# Design review of a minibinder against ferrous iron transport protein A

An alanine on an accessible strand edge, offering its backbone for pairing and its methyl group for packing, lies at the centre of this site on ferrous iron transport protein A from the Bacteroidota/Chlorobiota group.

Target sequence: MPLHRTKKGQRIRIHSMPHGPLRAQFIRMGISEGDSATCFERLPGGTVVLQKNRQQIAIGRSLANEILIVIVDESKD

Starting binder, 85 residues: GFRIGNRFYEIAEVELVSGRRFAFLLVKDKNEGYGYMIIIELPPNQEEVDFENFIGPAFKVEDVTEENYKEVFEIIKERYIKLLQ

This is the structural model for those sequences.
Amino acid sequence: MPLHRTKKGQRIRIHSMPHGPLRAQFIRMGISEGDSATCFERLPGGTVVLQKNRQQIAIGRSLANEILIVIVDESKD
Amino acid sequence: GFRIGNRFYEIAEVELVSGRRFAFLLVKDKNEGYGYMIIIELPPNQEEVDFENFIGPAFKVEDVTEENYKEVFEIIKERYIKLLQ
Repeated sequence: MPLHRTKKGQRIRIHSMPHGPLRAQFIRMGISEGDSATCFERLPGGTVVLQKNRQQIAIGRSLANEILIVIVDESKD
Repeated sequence: GFRIGNRFYEIAEVELVSGRRFAFLLVKDKNEGYGYMIIIELPPNQEEVDFENFIGPAFKVEDVTEENYKEVFEIIKERYIKLLQ
């Protein structure tokens, strides 16, 4: 499902990232396919804030709609 | 700054002496006592910031009000610029 559709508190795993000029920025921010994060906040206008370790990362609405994720259960691996 | 619905926004674009370009964005919900400061580095060939296609660090900023958010924005922006240089 697109990252744009996640809700605050859901733990997610990145399934696929779009190709293009922003891909290098994902890597610099420590976001790549297979990584886990938590939807920390949803801002007005559709910006998603992810929590990964101790870092918060904002992702714009259009980009969040192109990132595919799966919801993961925190009580299991 | 500007307003859309219940949100106040402050935006500035900065070019460092290194040539690196950044957009600073503060988003404040009218009904919350905090805001989010978002920092977006623009790619070298991108003329304008794309506020829908970006990824960047975000910081929750406490004690942000309708009356102080512009001042808070400037203070945090200047501090971050100093850290980048």

All structures and effects described here come from computation, and none is an experimental measurement.

The alanine is target Ala58. In the starting design, Gly56 and Ala58 of the binder's fourth strand form backbone hydrogen bonds with target Ala58 and Gln56, respectively. The preceding binder loop extends this pairing to target Gly60 through Leu63, while the third strand reaches target Glu41 and Leu43. Each mutant is made from the running best and compared with it.

1. E52D is predicted to leave the stability of the complex about unchanged, and it is not kept. Binder Glu52, in the loop, bonds to the backbone of target Arg61, Ser62 and Leu63 and forms a salt bridge with Arg61. The shorter aspartate loses the Leu63 bond and an additional hydrogen bond to Ser62, but the salt bridge and remaining backbone pairing appear sufficient.

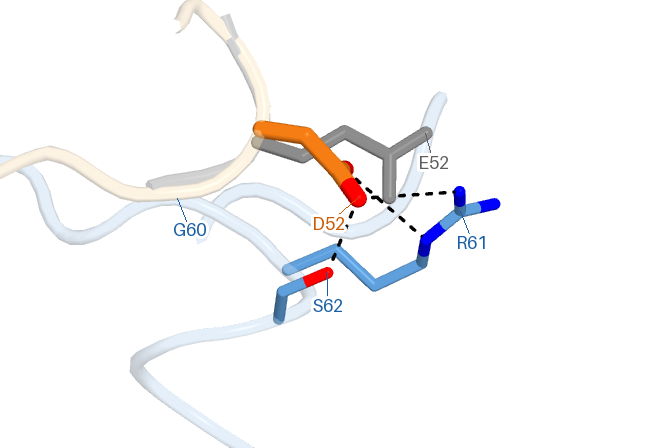
E52D beside target Gly60, Arg61 and Ser62, with the old side chain gray, the new one orange and target residues blue. Throughout, dashed lines are the polar contacts of just the one model drawn; the text goes by what most predictions agree on, which may be fewer bonds.

2. F54L is predicted to destabilize the complex, so the starting design stays. Leucine preserves this loop position's packing against target Ala58, Ile59 and Gly60 and its backbone bond to Gly60. However, binder Glu52 loses its salt bridge and binder Ile55 leaves target Ile59, suggesting that the ring helps position its neighbours.

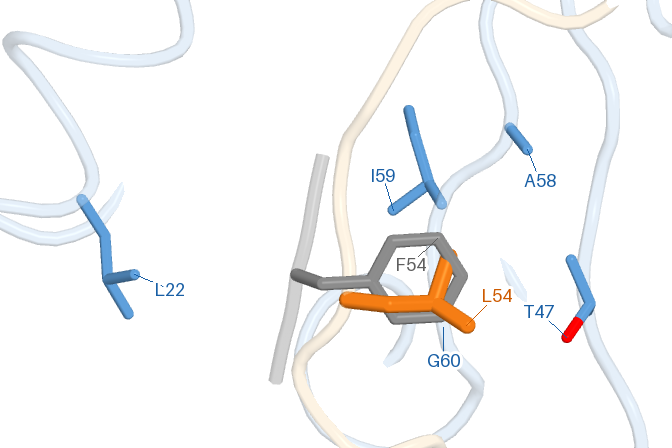
F54L among target Leu22, Thr47, Ala58, Ile59 and Gly60.

3. Together, F54A, G56E and K60R are predicted to destabilize the complex greatly and are dropped. No reliable binding arrangement emerges. Alanine removes the ring at binder position 54, and glutamate adds bulk and charge where glycine pairs with target Ala58. Either could be responsible, while binder Lys60 only grazes target Gln56 beforehand.

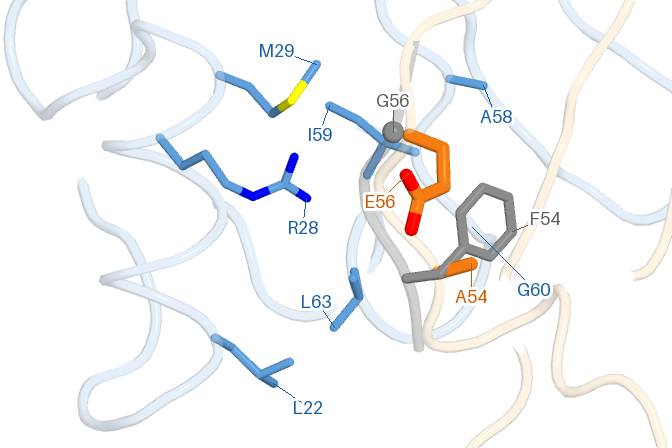
F54A and G56E with nearby target residues, including Met29, Ala58, Ile59 and Gly60.

4. Y34E makes little difference to predicted stability and is not adopted. This third-strand tyrosine only brushes target Glu41, and glutamate finds no lasting contact. Elsewhere, new packing against target Leu43 and Thr47 may offset a lost backbone bond to target Arg61.

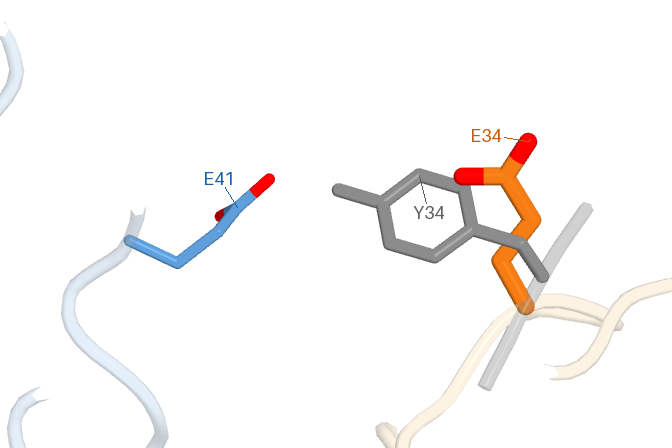
Y34E near target Glu41.

5. N53F is predicted to stabilize the complex, and this mutant becomes the running best. The loop asparagine hardly reaches target Leu22, Ser62 and Leu63, whereas phenylalanine rests against them and Glu66. The ring probably helps by covering a leucine patch that a small polar amide leaves exposed. Farther away, binder Phe8 and Asp29 replace Arg7 against target Pro44, and binder Tyr34 settles against target Glu41.

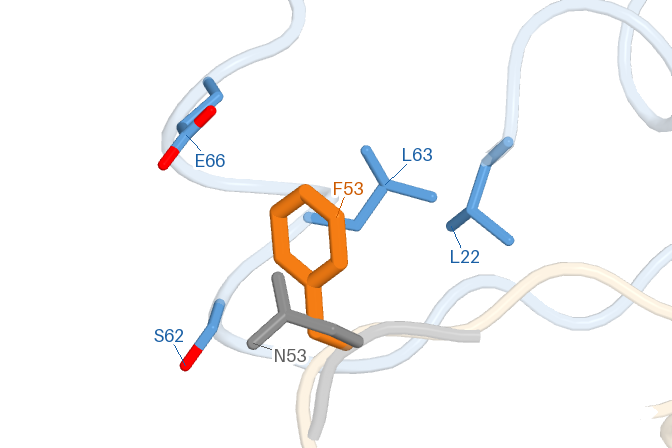
N53F with target Leu22, Ser62, Leu63 and Glu66.

6. Combining F2L, Y34M and E52I is predicted to destabilize the complex severely, and none is kept. The binder cannot be placed with confidence. In the running best, Phe2 has no regular target contact, Tyr34 hydrogen-bonds to target Glu41, and Glu52 pairs with target Arg61. Isoleucine cannot form that salt bridge, a plausible cause that this mutant does not isolate.

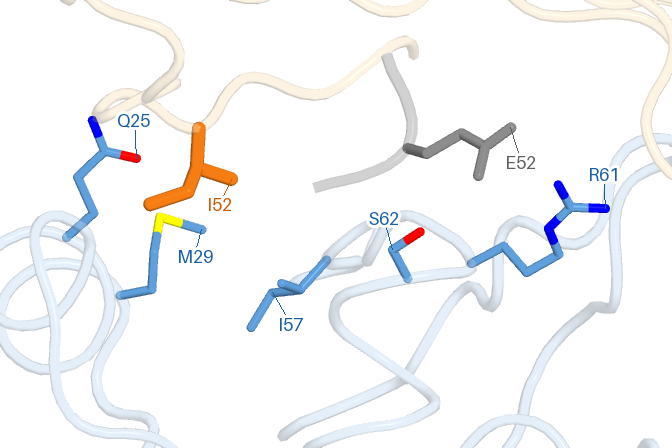
E52I, with the mutant laid onto the earlier design's pose, shown with target residues including Arg61 and Ser62.

7. The mutant carrying L42H, A58H and K60L is predicted to destabilize the complex strongly and is set aside. Binder His58 keeps the backbone bond to target Gln56 and adds contacts, including target Val49 and Ile57. Binder position 42 loses a faint contact with target Gln25, and position 60 remains marginal. Elsewhere, binder Phe8 and Asp29 give up target Pro44 to Arg7, and Tyr34 loses its hydrogen bond. The binder's sheet may shift, but the contacts do not clearly explain so large a loss.

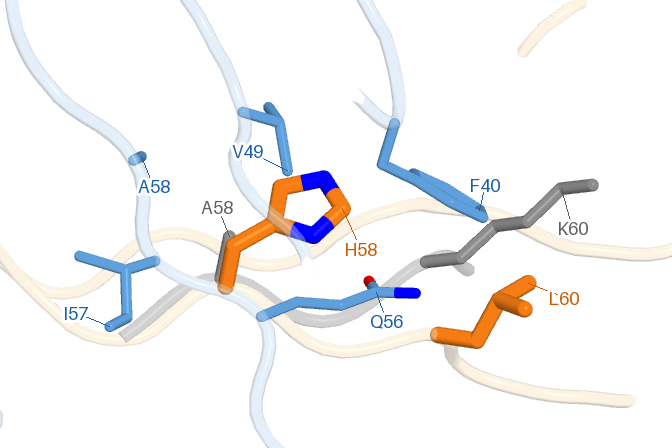
A58H and K60L with target Phe40, Val49, Gln56, Ile57 and Ala58.

8. I38L, E52D and K60P are jointly predicted to destabilize the complex by a wide margin, leaving the running best in place. Binder Leu38 still meets target Ala58, and Asp52 retains its backbone bonds but here lacks the salt bridge to target Arg61. Binder Pro60 has little target contact, though proline could distort the fourth strand. Since E52D alone is neutral in the first mutant, the other mutations or the combination are likelier causes.

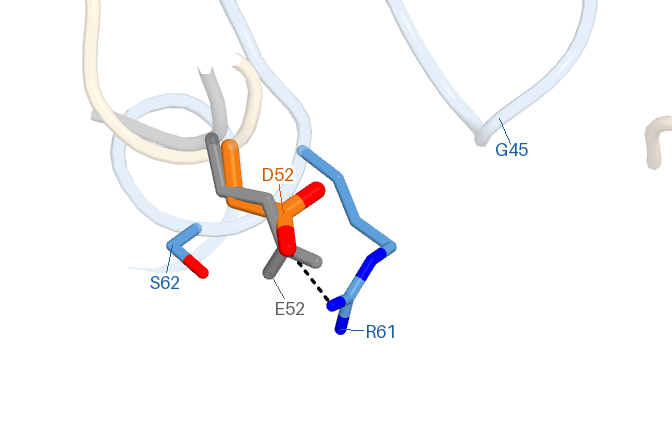
E52D with target Gly45, Arg61 and Ser62.

9. With P43E, predicted stability holds about level, and the mutation is not carried forward. The loop proline skims target Pro21, Leu22 and Gln25. Glutamate gains a hydrogen bond to Gln25 and a salt bridge with target Arg28, which may only repay the cost of taking these polar groups out of water.

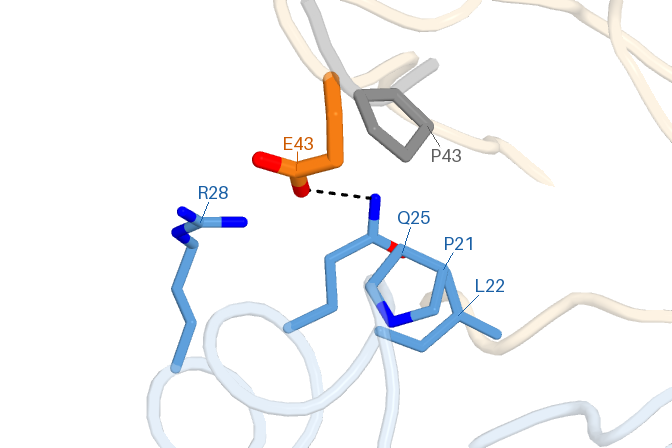
P43E beside target Pro21, Leu22, Gln25 and Arg28.

10. G56F is predicted to destabilize the complex drastically, so glycine stays. The mutant has no dependable bound structure. Binder Gly56 pairs with the backbone of target Ala58, and a ring here probably obstructs the close approach of the strands. The same crowding would fit the earlier mutant containing G56E.

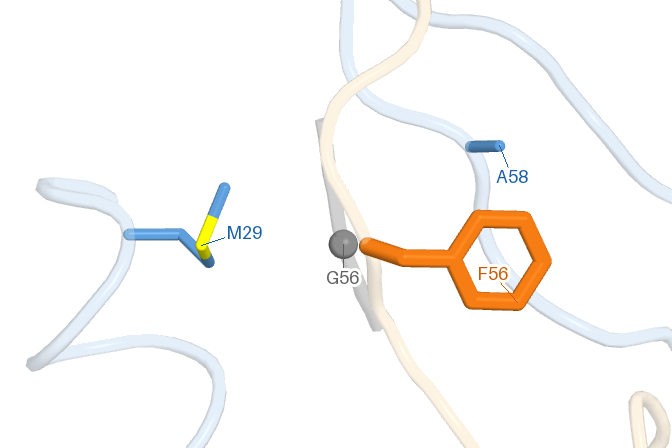
G56F beside target Met29 and Ala58.

11. F8I, Y36K and K60L together are predicted to destabilize the complex greatly and are discarded. Binder Tyr36 hydrogen-bonds to target Glu41 and covers Leu43 and Val49. Lysine makes a salt bridge with Glu41 but abandons those hydrophobic neighbours. Binder Ile8 scarcely reaches target Pro44, and binder Asp29 and Tyr34 lose contacts too. These losses seem to outweigh both the charge pair and the new packing of binder Leu60 against target Phe40.

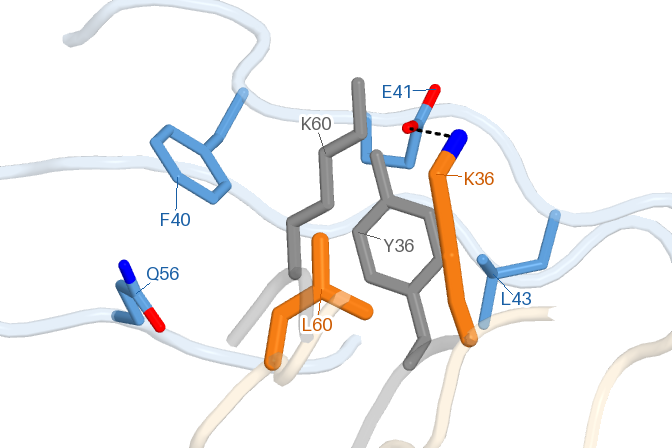
Y36K and K60L, with the old binder laid onto the new pose, near target Phe40, Glu41, Leu43 and Gln56.

12. The combination of I38L, I55M and P57T is predicted to destabilize the complex and is not retained. Binder Leu38 adds target Leu43, and Met55 keeps the hydrophobic partners of isoleucine but loses target Gln25. Binder Thr57 only grazes target Met29, against which proline sits firmly. Contacts from the third strand to target Glu41 also thin out, so no single mutation can be blamed.

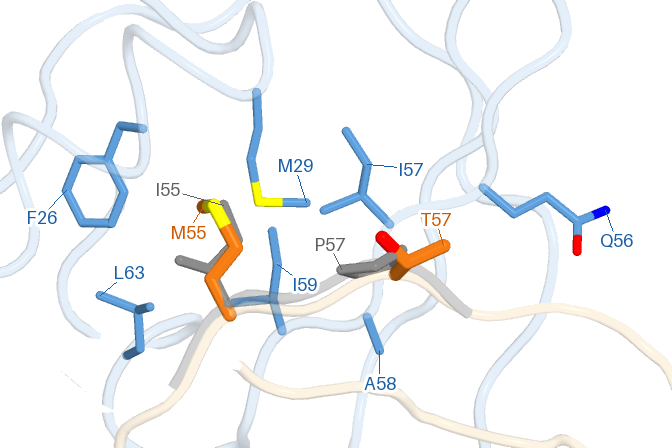
I55M and P57T among target residues including Phe26, Met29, Ile57, Ile59 and Leu63.

13. F54V is predicted to destabilize the complex, and phenylalanine remains. Valine holds the backbone bond to target Gly60 but loses the packing along target Ala58 to Gly60. Binder Glu52 also loses its backbone bond to target Arg61. As with leucine, a smaller side chain seems to support this loop less well.

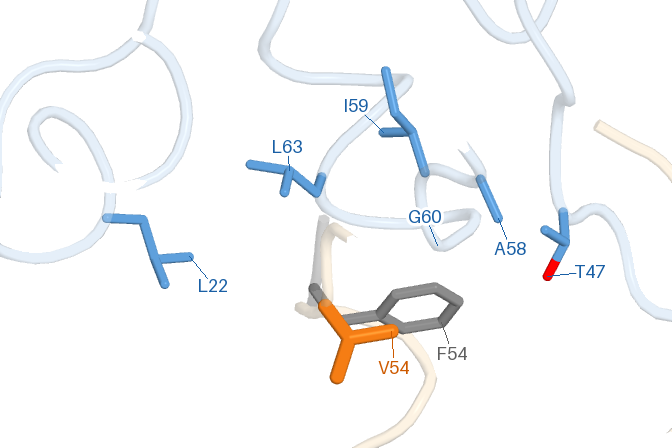
F54V with target residues including Thr47, Ala58, Ile59 and Gly60.

14. Introducing F53N, F54V and A58W is predicted to destabilize the complex severely, and the running best stands. No trustworthy pose is available to inspect. The first mutation reverses an earlier gain, and the second is unfavourable alone. Tryptophan at binder position 58 may also crowd the pairing with target Gln56, but its share is unknown.

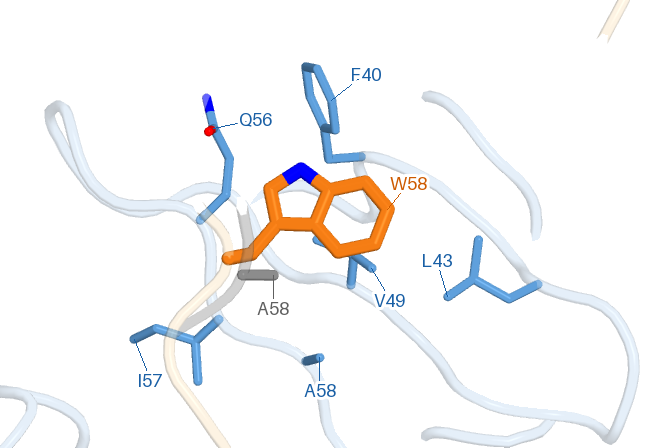
A58W with target Phe40, Leu43, Val49, Gln56, Ile57 and Ala58.

15. E52D, now alongside binder Phe53, has no appreciable predicted effect, and glutamate is kept. Aspartate preserves the backbone bonds and the salt bridge to target Arg61, giving up the additional hydrogen bond to target Ser62. Either acid appears adequate here.

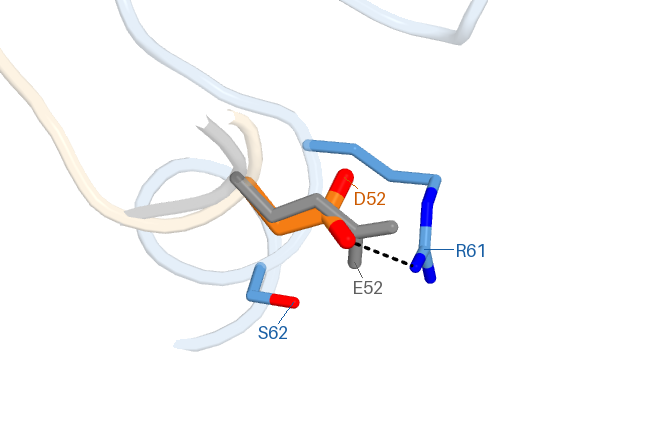
E52D next to target Arg61 and Ser62.

16. Y34F is predicted neither to stabilize nor to destabilize the complex noticeably, and it is not adopted. Without the hydroxyl, binder position 34 loses its hydrogen bond and packing with target Glu41, and binder Tyr36 loses its bond to Glu41 as well. These interactions apparently contribute little, consistent with Y34E.

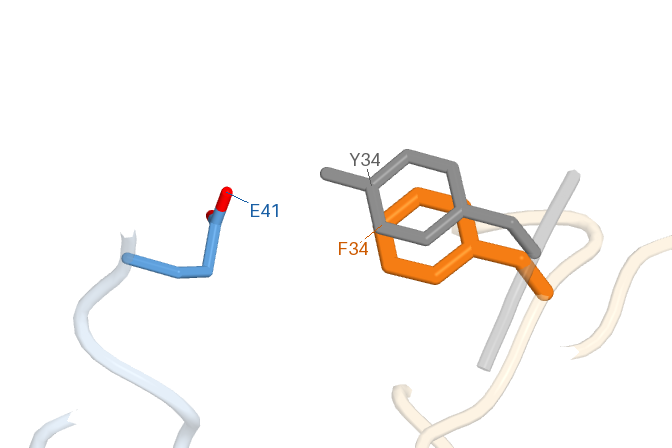
Y34F near target Glu41.

17. Predicted stability is essentially the same after P57I, so proline stays. Binder Pro57 lies against target Met29, whereas isoleucine makes only glancing contact with target Met29, Gln55 and Gln56. That packing seems dispensable, or is perhaps balanced by isoleucine's preference for strands.

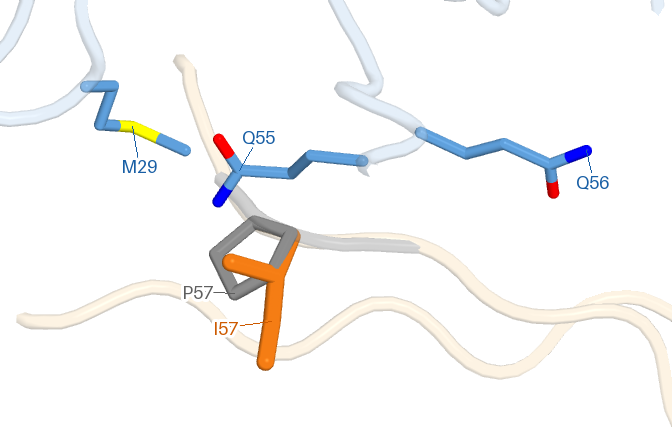
P57I with target Met29, Gln55 and Gln56.

18. E32K, Y36W and P43F together are predicted to stabilize the complex, and all enter the running best. Binder Trp36 keeps the hydrogen bond to target Glu41 and the packing with Glu41, Leu43 and Val49, while extending to Phe40 and Gln56. Binder Phe43 lies against target Pro21 and Leu22, which proline only skims, and Lys32, in a loop, just reaches target Glu41. Broader aromatic coverage is the likely explanation, although no mutation is tested separately.

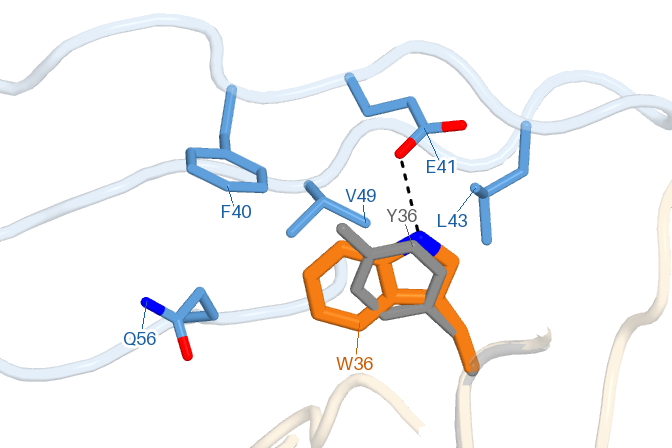
Y36W among target Phe40, Glu41, Leu43, Val49 and Gln56.

19. R7L leaves the complex about as stable as before in the prediction and is not kept. Neither arginine nor leucine at this binder loop position makes a persistent target contact, which fits the lack of change.

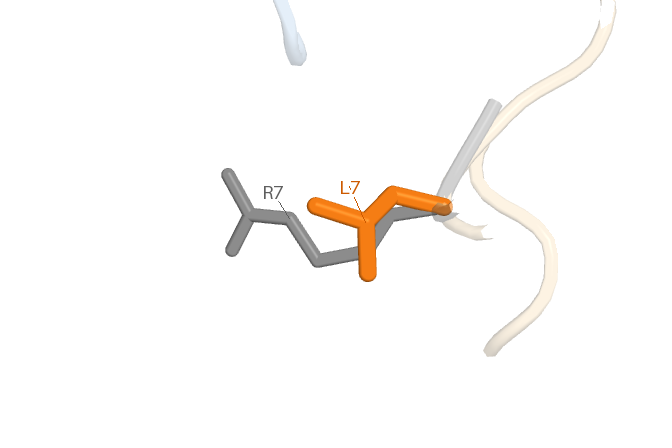
R7L, with no target residue close enough to be drawn.

The best design overall is mutant 18, which carries E32K, Y36W, P43F and N53F. Its interface is modelled with confidence, and its complex is predicted to be far more stable than the starting one.

Final binder sequence: GFRIGNRFYEIAEVELVSGRRFAFLLVKDKNKGYGWMIIIELFPNQEEVDFEFFIGPAFKVEDVTEENYKEVFEIIKERYIKLLQ

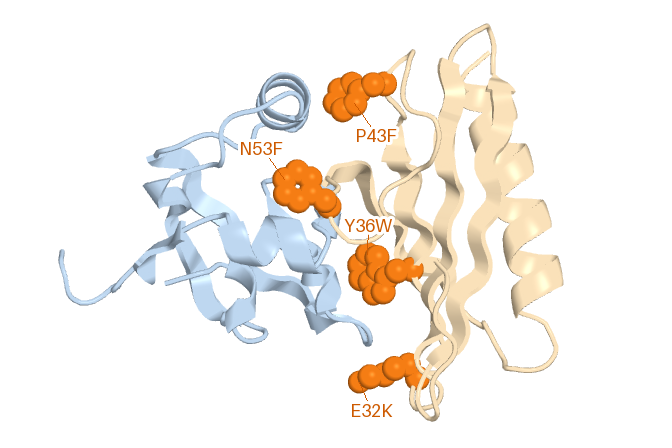
The whole final complex, with the target pale blue, the binder pale orange and side chains that differ from the start as orange spheres.

The predictions favour a binder that pairs its backbone with the target from Gln56 to Leu63, through binder positions 52, 54, 56 and 58. Along this stretch they favour either acid at 52 facing target Arg61, phenylalanine at 54 and glycine at 56. Binder Ile55 sits against target Phe26, Met29, Ile57 and Ile59, and binder Ile38 and Ala58 meet the central alanine. These are reasonable to keep, although their replacements appear only in combinations.

Around that core, the predicted gains accompany aromatic side chains on hydrophobic patches. The clearest case is binder Phe53 over target Leu22 and Leu63. Binder Trp36 over target Phe40, Leu43 and Val49, and binder Phe43 over target Pro21 and Leu22, are supported as a set with Lys32. Binder positions 7, 34 and 57 tolerate the single mutations tried, and the new salt bridges bring no evident benefit. The predictions argue against bulk at binder position 56, smaller aliphatic residues at 54 and, less directly, losing the acid at 52, enlarging 58 or trading the ring at 36 for a charge.